The surface this antibody Fv covers is a mixed one: greasy strand residues lie beside charged ones, and a glycine- and proline-containing loop borders them. It belongs to a KTSC domain-containing protein from Solirubrobacter. Everything told here, structures and outcomes alike, is computed; no assay has tested any of these designs.

Target: MTTSTTSTRELAHRRNDGLDIRLLWDAETDRVRVALHDAKTGEGFEVEVGPGERALDVFHHPFAYAAFRDAARKRSREYAGAA

Starting design: VH: QVQLVESGPGRVKPSQTLSLTCTVSGDSIEDNLNFWNWIRQPAGKELEWIGRIFYDEFTRYNPSLKSRVTISVDRSKNEFSLTLNSVTAADTAVYFCGRGDIRSDPVYWGQGTLVTVSS VL: AIQMTQSPSTLSASVGDRVTITCRASQDVDDRLAWYQQKPGKAPKLLIYDTSFLYSGVPTRFSGSGSGTEFTLTISSLQPDDFASYYCQQRYTGRTFGRGTKVEIK

Modelled complex:
């Protein structure tokens, strides 16, 4: 459970073609994430900026980074299931 | 390309206020991913982070200095400043300003300015 | 505040040596660890961020490793330009520097 709503600040924000993309910073932990909301579908996701990743790269390519995270998560579950 | 330059008096008397300004060129303080830092280093000692400020004036300070420190921005002059109250000889140090990326603080540093606290 | 303990305080080495500097945090700092190089009278220069990532333009002889509370900076083959002081810095909560390691000519 995160309490980021009390310490979360917006570093950047862009809107394009119904997509609302925000770069969010937790001022207590210095964790950074990108939150995407698609007003056309009502769907969205969040991607945390990880070690070695540049915040602007994640902010400008949220779908690519989300897909990378999903692929890595599926491979981890497959290995754990095989065990 | 990005340059930071510290300016202010080199000598401050005990119990008075130390004030420094960092002038930023080649970049804008209003850049939304940068944090503007003050760091100091007493002679022969480790670096000590003083604090940082975001362009919207959100600040964080080193807890050990928080009661005496204020950091501010002047967006129209592209400058940010340090005020340290009630100085003693222990505040004698080289003072650096720096720009930090959100993940790697600080990356760009000024050349540093020596401030000596003496009567 | 999180304290950072560097060892050794001073290290004597020759050009070509492999140099290892250790930094220990008083609590888990995840991968939020940076290494700086500083020469006398100059501002520090960032070498490594997020434990193991080289900053742009830093020679590949520098490498970083570790996690949690223990971190290492390695210079695989010391060059004349590498005689300097090295500082670790955590940025998990606040910003704390180690006391530094001075790398001197043997």

Numbers run sequentially along each chain. VH mostly meets target residues R9, L11, W25 and D30, while VL mostly meets D30, R31, P51 and G52. Each trial alters the incumbent, the best design so far.

### Trial 1: CDR-H2, CDR-L2 and CDR-L3

What happens with R to Y at position 52 in VH, plus F to D at position 53 and R to S at position 95 in VL? Both arginines form salt bridges with target D30, and F53 packs against P51 and G52.

The variant ranks far worse, so the incumbent stays. The model finds no trustworthy placement for it. Losing two positive charges that face D30 probably hurts, though the three substitutions can't be separated.

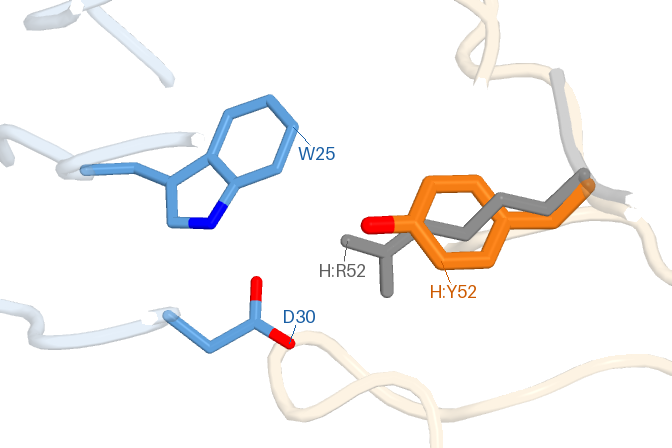
VH R to Y at position 52, laid onto the earlier design's pose near target W25 and D30, with the old side chain gray, the new one orange and the target blue. Only one of the repeated predictions is pictured each time, with dashes for its possible hydrogen bonds; the text counts only contacts that most of the models share.

### Trial 2: CDR-H2 and CDR-H3

Now VH takes R to K at position 60, R to N at position 103 and S to R at position 104. R60 hydrogen-bonds to the backbone of target A27, R103 only grazes the region from D30 to E53, and S104 has no lasting contact. Does the trio help?

It ranks better and becomes the incumbent, carrying all three substitutions forward. K60 keeps the bond to A27, N103 grazes V49 and A55, and R104 brushes R54. These slight changes don't explain the gain.

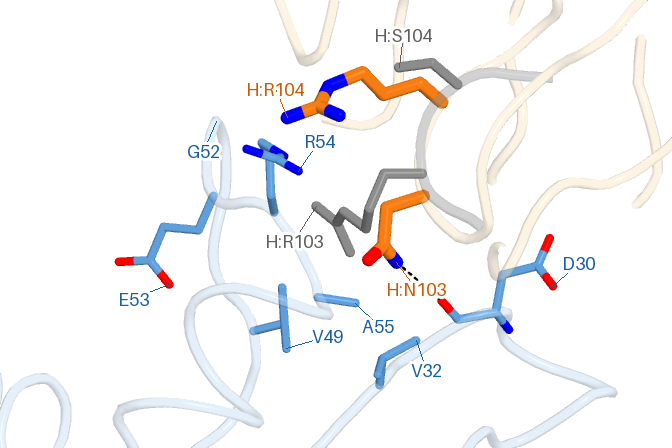
VH R to N at position 103 and S to R at position 104, near target D30, V32, V49, G52, E53, R54 and A55.

### Trial 3: CDR-H2 and the VL side

Can the interface accept R to I at position 52 in VH, with Y to S at position 49 and Y to L at position 92 in VL? R52 pairs with target D30, framework residue Y49 packs on G52, and Y92 lightly meets E28, T29 and R31.

The variant is expected to be a far weaker binder, and the incumbent stays. Its modelled pose is unreliable, so no new contacts can be read. Isoleucine has no charge to offer D30, which is a likely part of the cost.

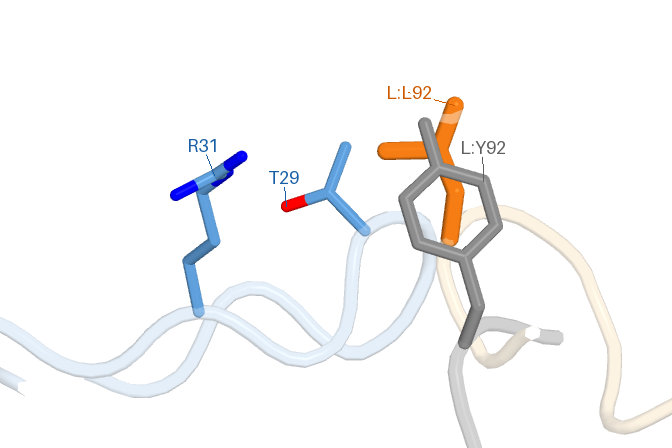
VL Y to L at position 92, near target T29 and R31.

### Trial 4: CDR-H2 and CDR-L1

What of F to S at position 58 in VH and R to P at position 32 in VL? F58 packs on target R9, W25 and A27. R32 hydrogen-bonds to the backbone of T29 and D30, despite sitting near the like charge of R31.

The pair is predicted to weaken binding, and the incumbent holds. Again the model commits to no pose. Serine is much smaller than phenylalanine, and proline cannot make arginine's side-chain hydrogen bonds; either may contribute.

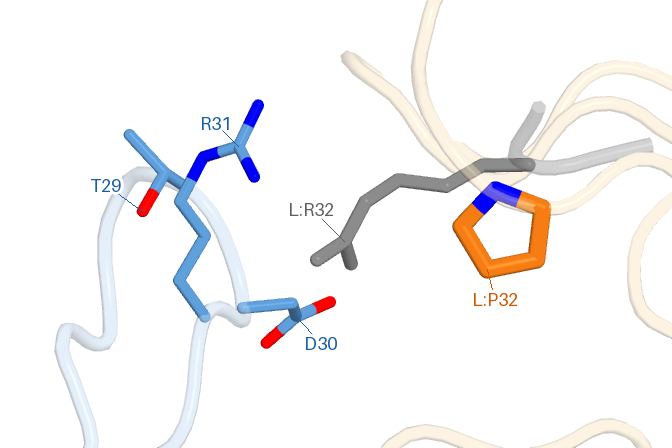
VL R to P at position 32, laid onto the earlier design's pose near target T29, D30 and R31.

### Trial 5: CDR-H3 and the VL framework

Suppose I becomes P at position 102 in VH and Y becomes R at position 49 in VL. I102 packs on target L11, W25 and V32, and Y49 on G52. Would the design cope?

The variant ranks far worse and is dropped. No dependable pose emerges. Proline's rigidity may disturb the CDR-H3 loop, but the substitution at position 49 could matter too.

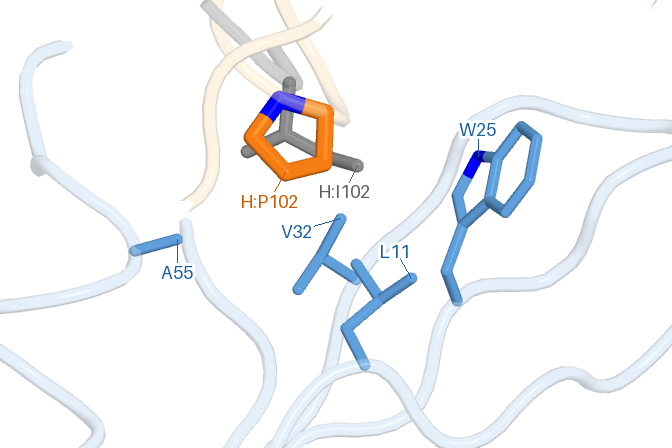
VH I to P at position 102, near target L11, W25, V32 and A55.

### Trial 6: CDR-H1 and CDR-H2

Here VH changes L to R at position 33 and R to H at position 52. L33 packs on target L11 and L56, while R52 holds its salt bridge with D30. How does the new pair fare?

The modelled interface deteriorates badly, and the incumbent remains. The pose can't be trusted. A charged side chain is probably a poor match for two leucines, though the loss of R52 is mixed in.

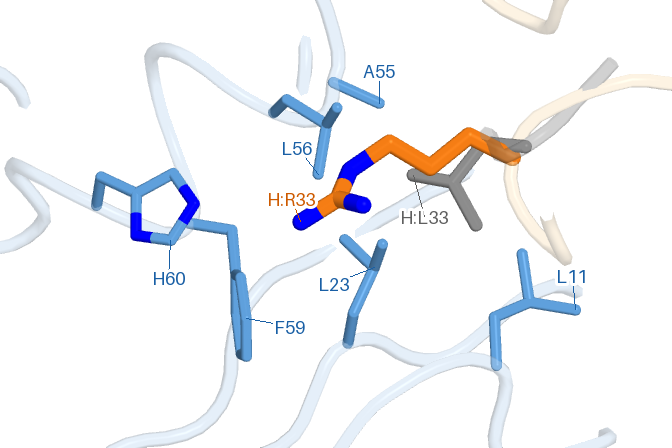
VH L to R at position 33, laid onto the earlier design's pose near target L11, L23, A55, L56, F59 and H60.

### Trial 7: CDR-H2, CDR-L2 and CDR-L3

Is D to E at position 56 in VH tolerable alongside D to Y at position 50 and Y to L at position 92 in VL? D56 forms a salt bridge with target R9. D50 packs on P51 and hydrogen-bonds to the backbone of G52, and Y92 touches E28, T29 and R31 only lightly.

The trio ranks worse, leaving the incumbent in place. The whole pose shifts: E56 loses R9, Y50 keeps P51 but not the bond to G52, and L92 packs on T29. Glutamate has aspartate's charge but is longer, so its size may be what costs the salt bridge.

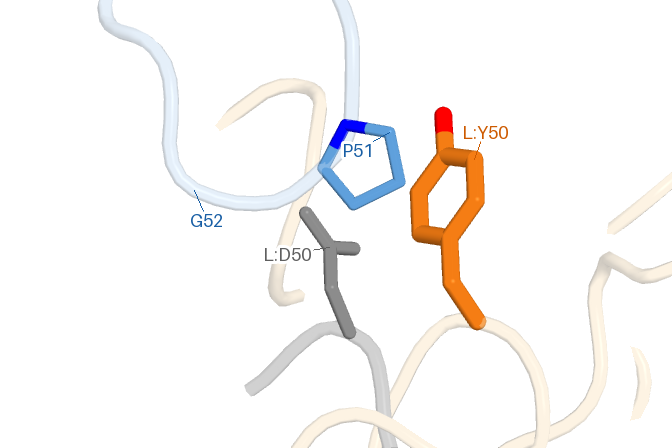
VL D to Y at position 50, near target P51 and G52.

### Trial 8: CDR-H1 and CDR-L3

What follows from F to L at position 35 in VH and Y to K at position 92 in VL? F35 packs on target W25; Y92 has only loose contact with E28, T29 and R31.

The modelled interface improves, and both substitutions enter the incumbent. L35 still packs on W25, and K92 grazes T29. Elsewhere, R52 gains a hydrogen bond to the backbone of A27, F54 reaches W25, and K60 switches its bond from A27 to the backbone of E28. Leucine is smaller but still nonpolar, which plausibly preserves the W25 contact.

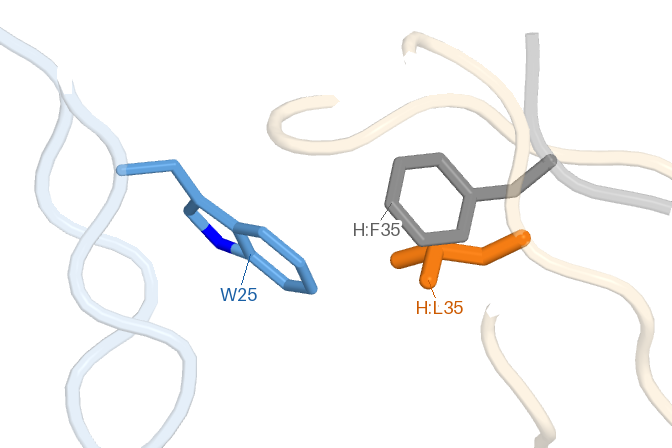
VH F to L at position 35, near target W25.

### Trial 9: two neighbors in CDR-H3

Could D to E at position 101 and I to V at position 102, both in VH, make a difference? D101 has no lasting target contact, whereas I102 packs on L11, W25 and V32.

The variant ranks better and becomes the incumbent, so E101 and V102 carry forward. V102 keeps all three partners, as a slightly smaller nonpolar residue plausibly can, and E101 skims R54. The backbone of N103 now hydrogen-bonds to D30, and VL R91 takes over the D30 salt bridge from R95.

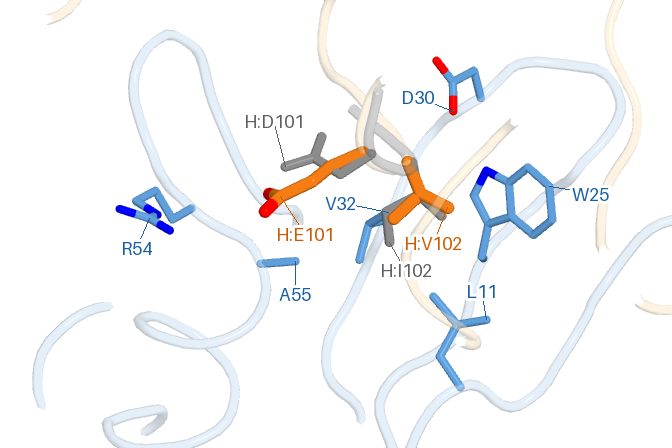
VH I to V at position 102 and D to E at position 101, near target L11, W25, D30, V32, R54 and A55.

### Trial 10: CDR-H1 and CDR-H2

Three VH substitutions come next: N to P at position 32, L to I at position 33 and F to D at position 58. N32 hydrogen-bonds to the backbone of target L11, L33 packs on L11 and L56, and F58 now packs on S7, R9, A27 and E28. Is this a good exchange?

It is predicted to weaken binding, and the incumbent stays. P32 only skims L11 and I33 keeps just L56, yet D58 gains a salt bridge with R9 and VL R95 regains one with D30. The lost CDR-H1 contacts may outweigh those gains.

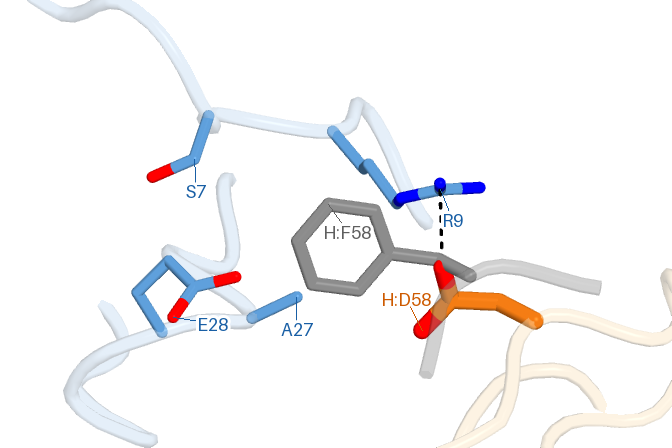
VH F to D at position 58, near target S7, R9, A27 and E28.

### Trial 11: CDR-L1 and CDR-L2

How much do R to K at position 32 and F to Y at position 53, both in VL, matter? R32 hydrogen-bonds to the backbone of target T29 and D30; F53 packs on P51 and G52.

The variant ranks level with the incumbent, which is kept. Y53 holds both partners, as another aromatic residue might. K32 has no lasting contact, and VL D30 loses its salt bridge with target R31. Why these losses cost so little is not clear from the contacts.

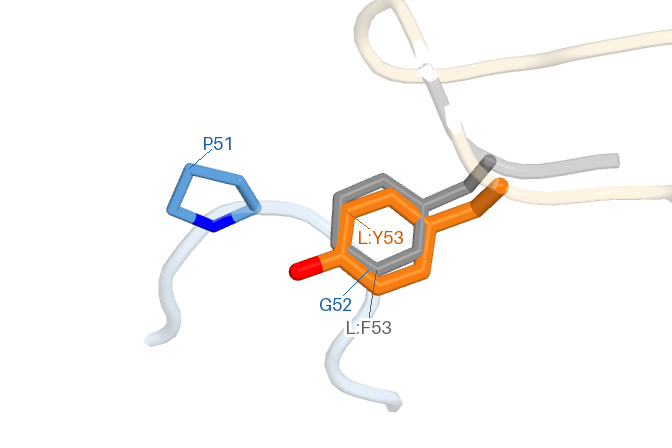
VL F to Y at position 53, near target P51 and G52.

### Trial 12: CDR-H1, CDR-H2 and CDR-L1

Consider L to S at position 35 and F to W at position 58 in VH, with D to Q at position 30 in VL. L35 packs on target W25, F58 on S7, R9, A27 and E28, and VL D30 forms a salt bridge with R31. What does the trio do?

It is expected to be a much weaker binder, so the incumbent stands. S35 loses W25, and Q30 merely brushes R31. W58 packs on R9, W25 and A27, but L33 loses L11 and R52 its bond to A27. Serine is small and polar, likely a poor substitute against W25.

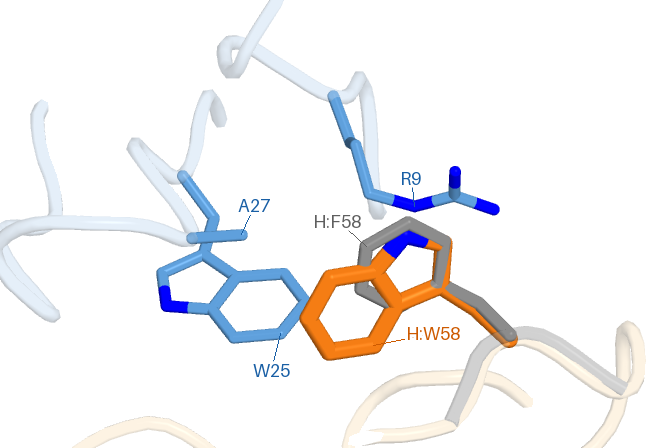
VH F to W at position 58, with the old binder laid onto the new pose, near target R9, W25 and A27.

### Trial 13: CDR-H2 and two VL loops

Would F to E at position 58 in VH suit the site, joined by D to W at position 30 and F to N at position 53 in VL? F58 packs on target S7, R9, A27 and E28, VL D30 pairs with R31, and F53 packs on P51 and G52.

The variant ranks far worse, and nothing carries forward. E58 packs on R9 without a salt bridge, W30 packs on R31, and N53 barely meets P51 and G52. VL D50 also loses its bond to the backbone of G52. Small, polar asparagine probably packs less well than phenylalanine, but blame can't be assigned.

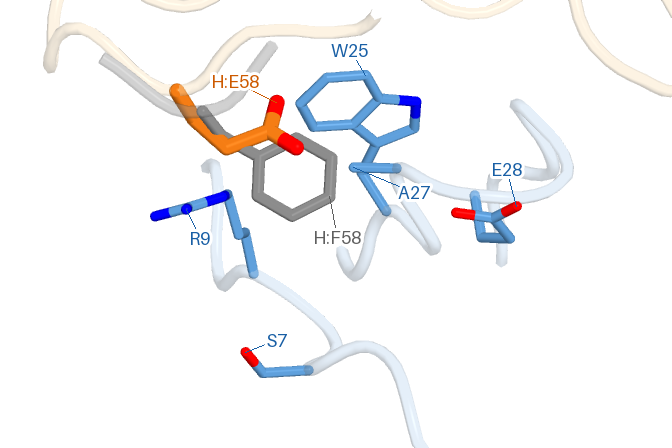
VH F to E at position 58, near target S7, R9, W25, A27 and E28.

### Trial 14: CDR-H1, CDR-H2 and CDR-L3

What if F to D at position 58 in VH returns, now with N to A at position 32 in VH and G to Y at position 94 in VL? F58 packs on target S7, R9, A27 and E28, N32 hydrogen-bonds to the backbone of L11, and G94 has no lasting contact.

The trio is predicted to strengthen binding, and all three substitutions join the incumbent. D58 packs on R9 and forms a salt bridge with it, a natural match of opposite charges. R52 now packs on W25, and VL R95 regains D30. A32 only grazes L11, and Y94 makes no lasting contact. Since D58 also appears in the weaker Trial 10, its companions evidently matter.

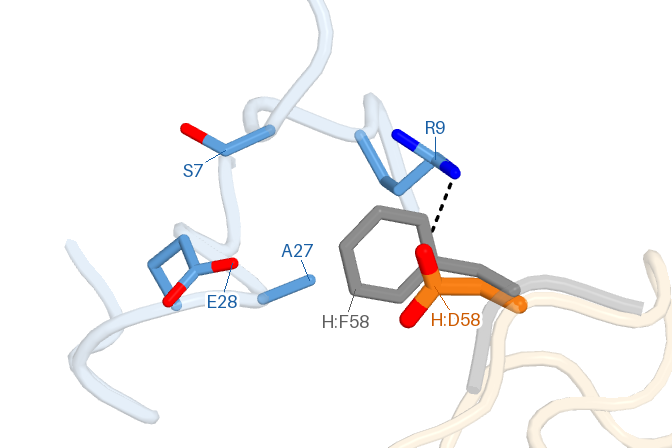
VH F to D at position 58, near target S7, R9, A27 and E28.

### Trial 15: CDR-H1 and CDR-H3

Can VH take L to I at position 33 and N to R at position 103? L33 packs on target L11 and L56. N103 packs on V32, and its backbone hydrogen-bonds to D30.

The modelled interface deteriorates sharply, and the incumbent stays. I33 keeps both partners, and R103 packs on D30 and V32 while bonding to the backbone of V49. However, L35 and R52 both lose W25, and R52 loses its bond to A27. That lost packing is a plausible cost, though neither substitution is isolated.

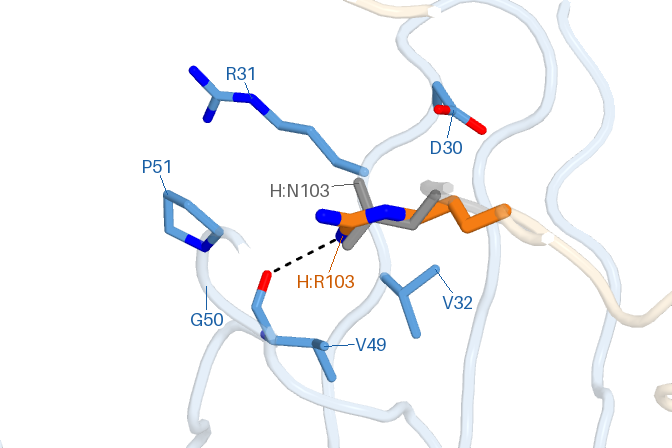
VH N to R at position 103, near target D30, R31, V32, V49, G50 and P51.

### Trial 16: CDR-L2 and CDR-L3

How does VL respond to F to Y at position 53 and R to H at position 91? F53 packs on target P51 and G52, and R91 forms a salt bridge with D30.

The pair ranks worse, so the incumbent is unchanged. Y53 keeps its partners, but H91 only grazes D30, and R32 no longer packs on R31. Histidine usually carries less positive charge than arginine, which may explain the weaker hold on D30.

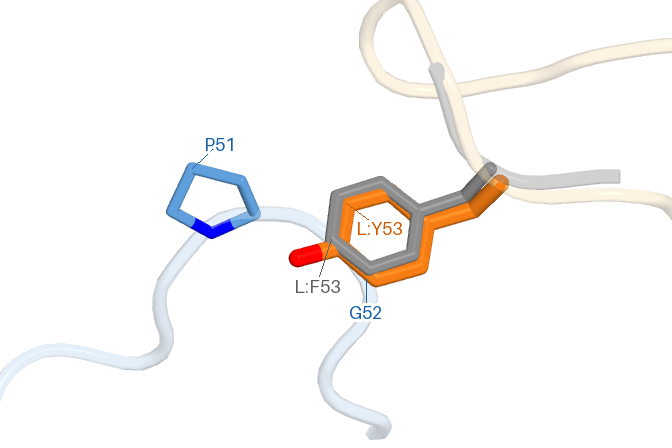
VL F to Y at position 53, near target P51 and G52.

### The best design

The design from Trial 14 is the overall best, and it ranks far better than the start.

Final design: VH: QVQLVESGPGRVKPSQTLSLTCTVSGDSIEDALNLWNWIRQPAGKELEWIGRIFYDEDTKYNPSLKSRVTISVDRSKNEFSLTLNSVTAADTAVYFCGRGEVNRDPVYWGQGTLVTVSS VL: AIQMTQSPSTLSASVGDRVTITCRASQDVDDRLAWYQQKPGKAPKLLIYDTSFLYSGVPTRFSGSGSGTEFTLTISSLQPDDFASYYCQQRKTYRTFGRGTKVEIK

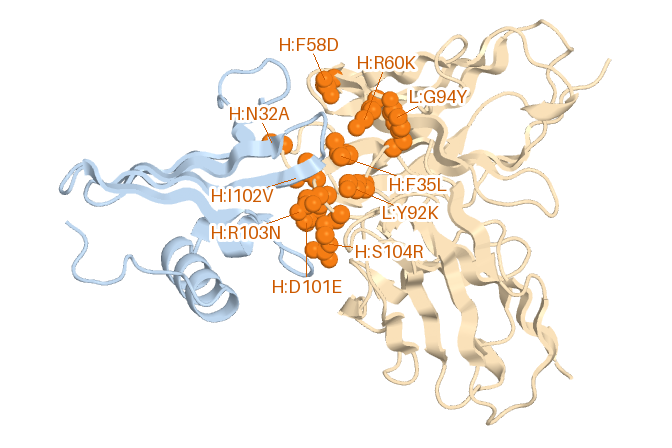
The whole final complex, with the target pale blue, the binder pale orange and the side chains that differ from the start as orange spheres.

### What this target wants from a binder

The predictions favor a nonpolar VH center against L11, W25, V32 and L56. Positions 33, 35 and 102 carry it, and leucine, leucine and valine serve there in the best design. Arginine at 33, serine at 35 and proline at 102 all appear in far weaker variants. Isoleucine at 33 twice accompanies losses, never alone.

Around that center, charge should be complementary. Target D30 favors arginine at VH 52 and at VL 91 and 95; every replacement tried there falls in a losing set. Target R9 favors aspartate at VH 56 and, in the right company, at VH 58. Glutamate, one step longer, appears only in losing sets at both positions. Aspartate at VL 30 suits target R31.

Along P51 and G52, the predictions favor an aromatic residue at VL 53, where tyrosine keeps the contacts but brings no gain, along with tyrosine at VL 49 and aspartate at VL 50. Polar replacements at 53 coincide with large losses. At VH 103, asparagine looks safer than arginine. Most substitutions were tested in groups, so these are leanings, not isolated effects.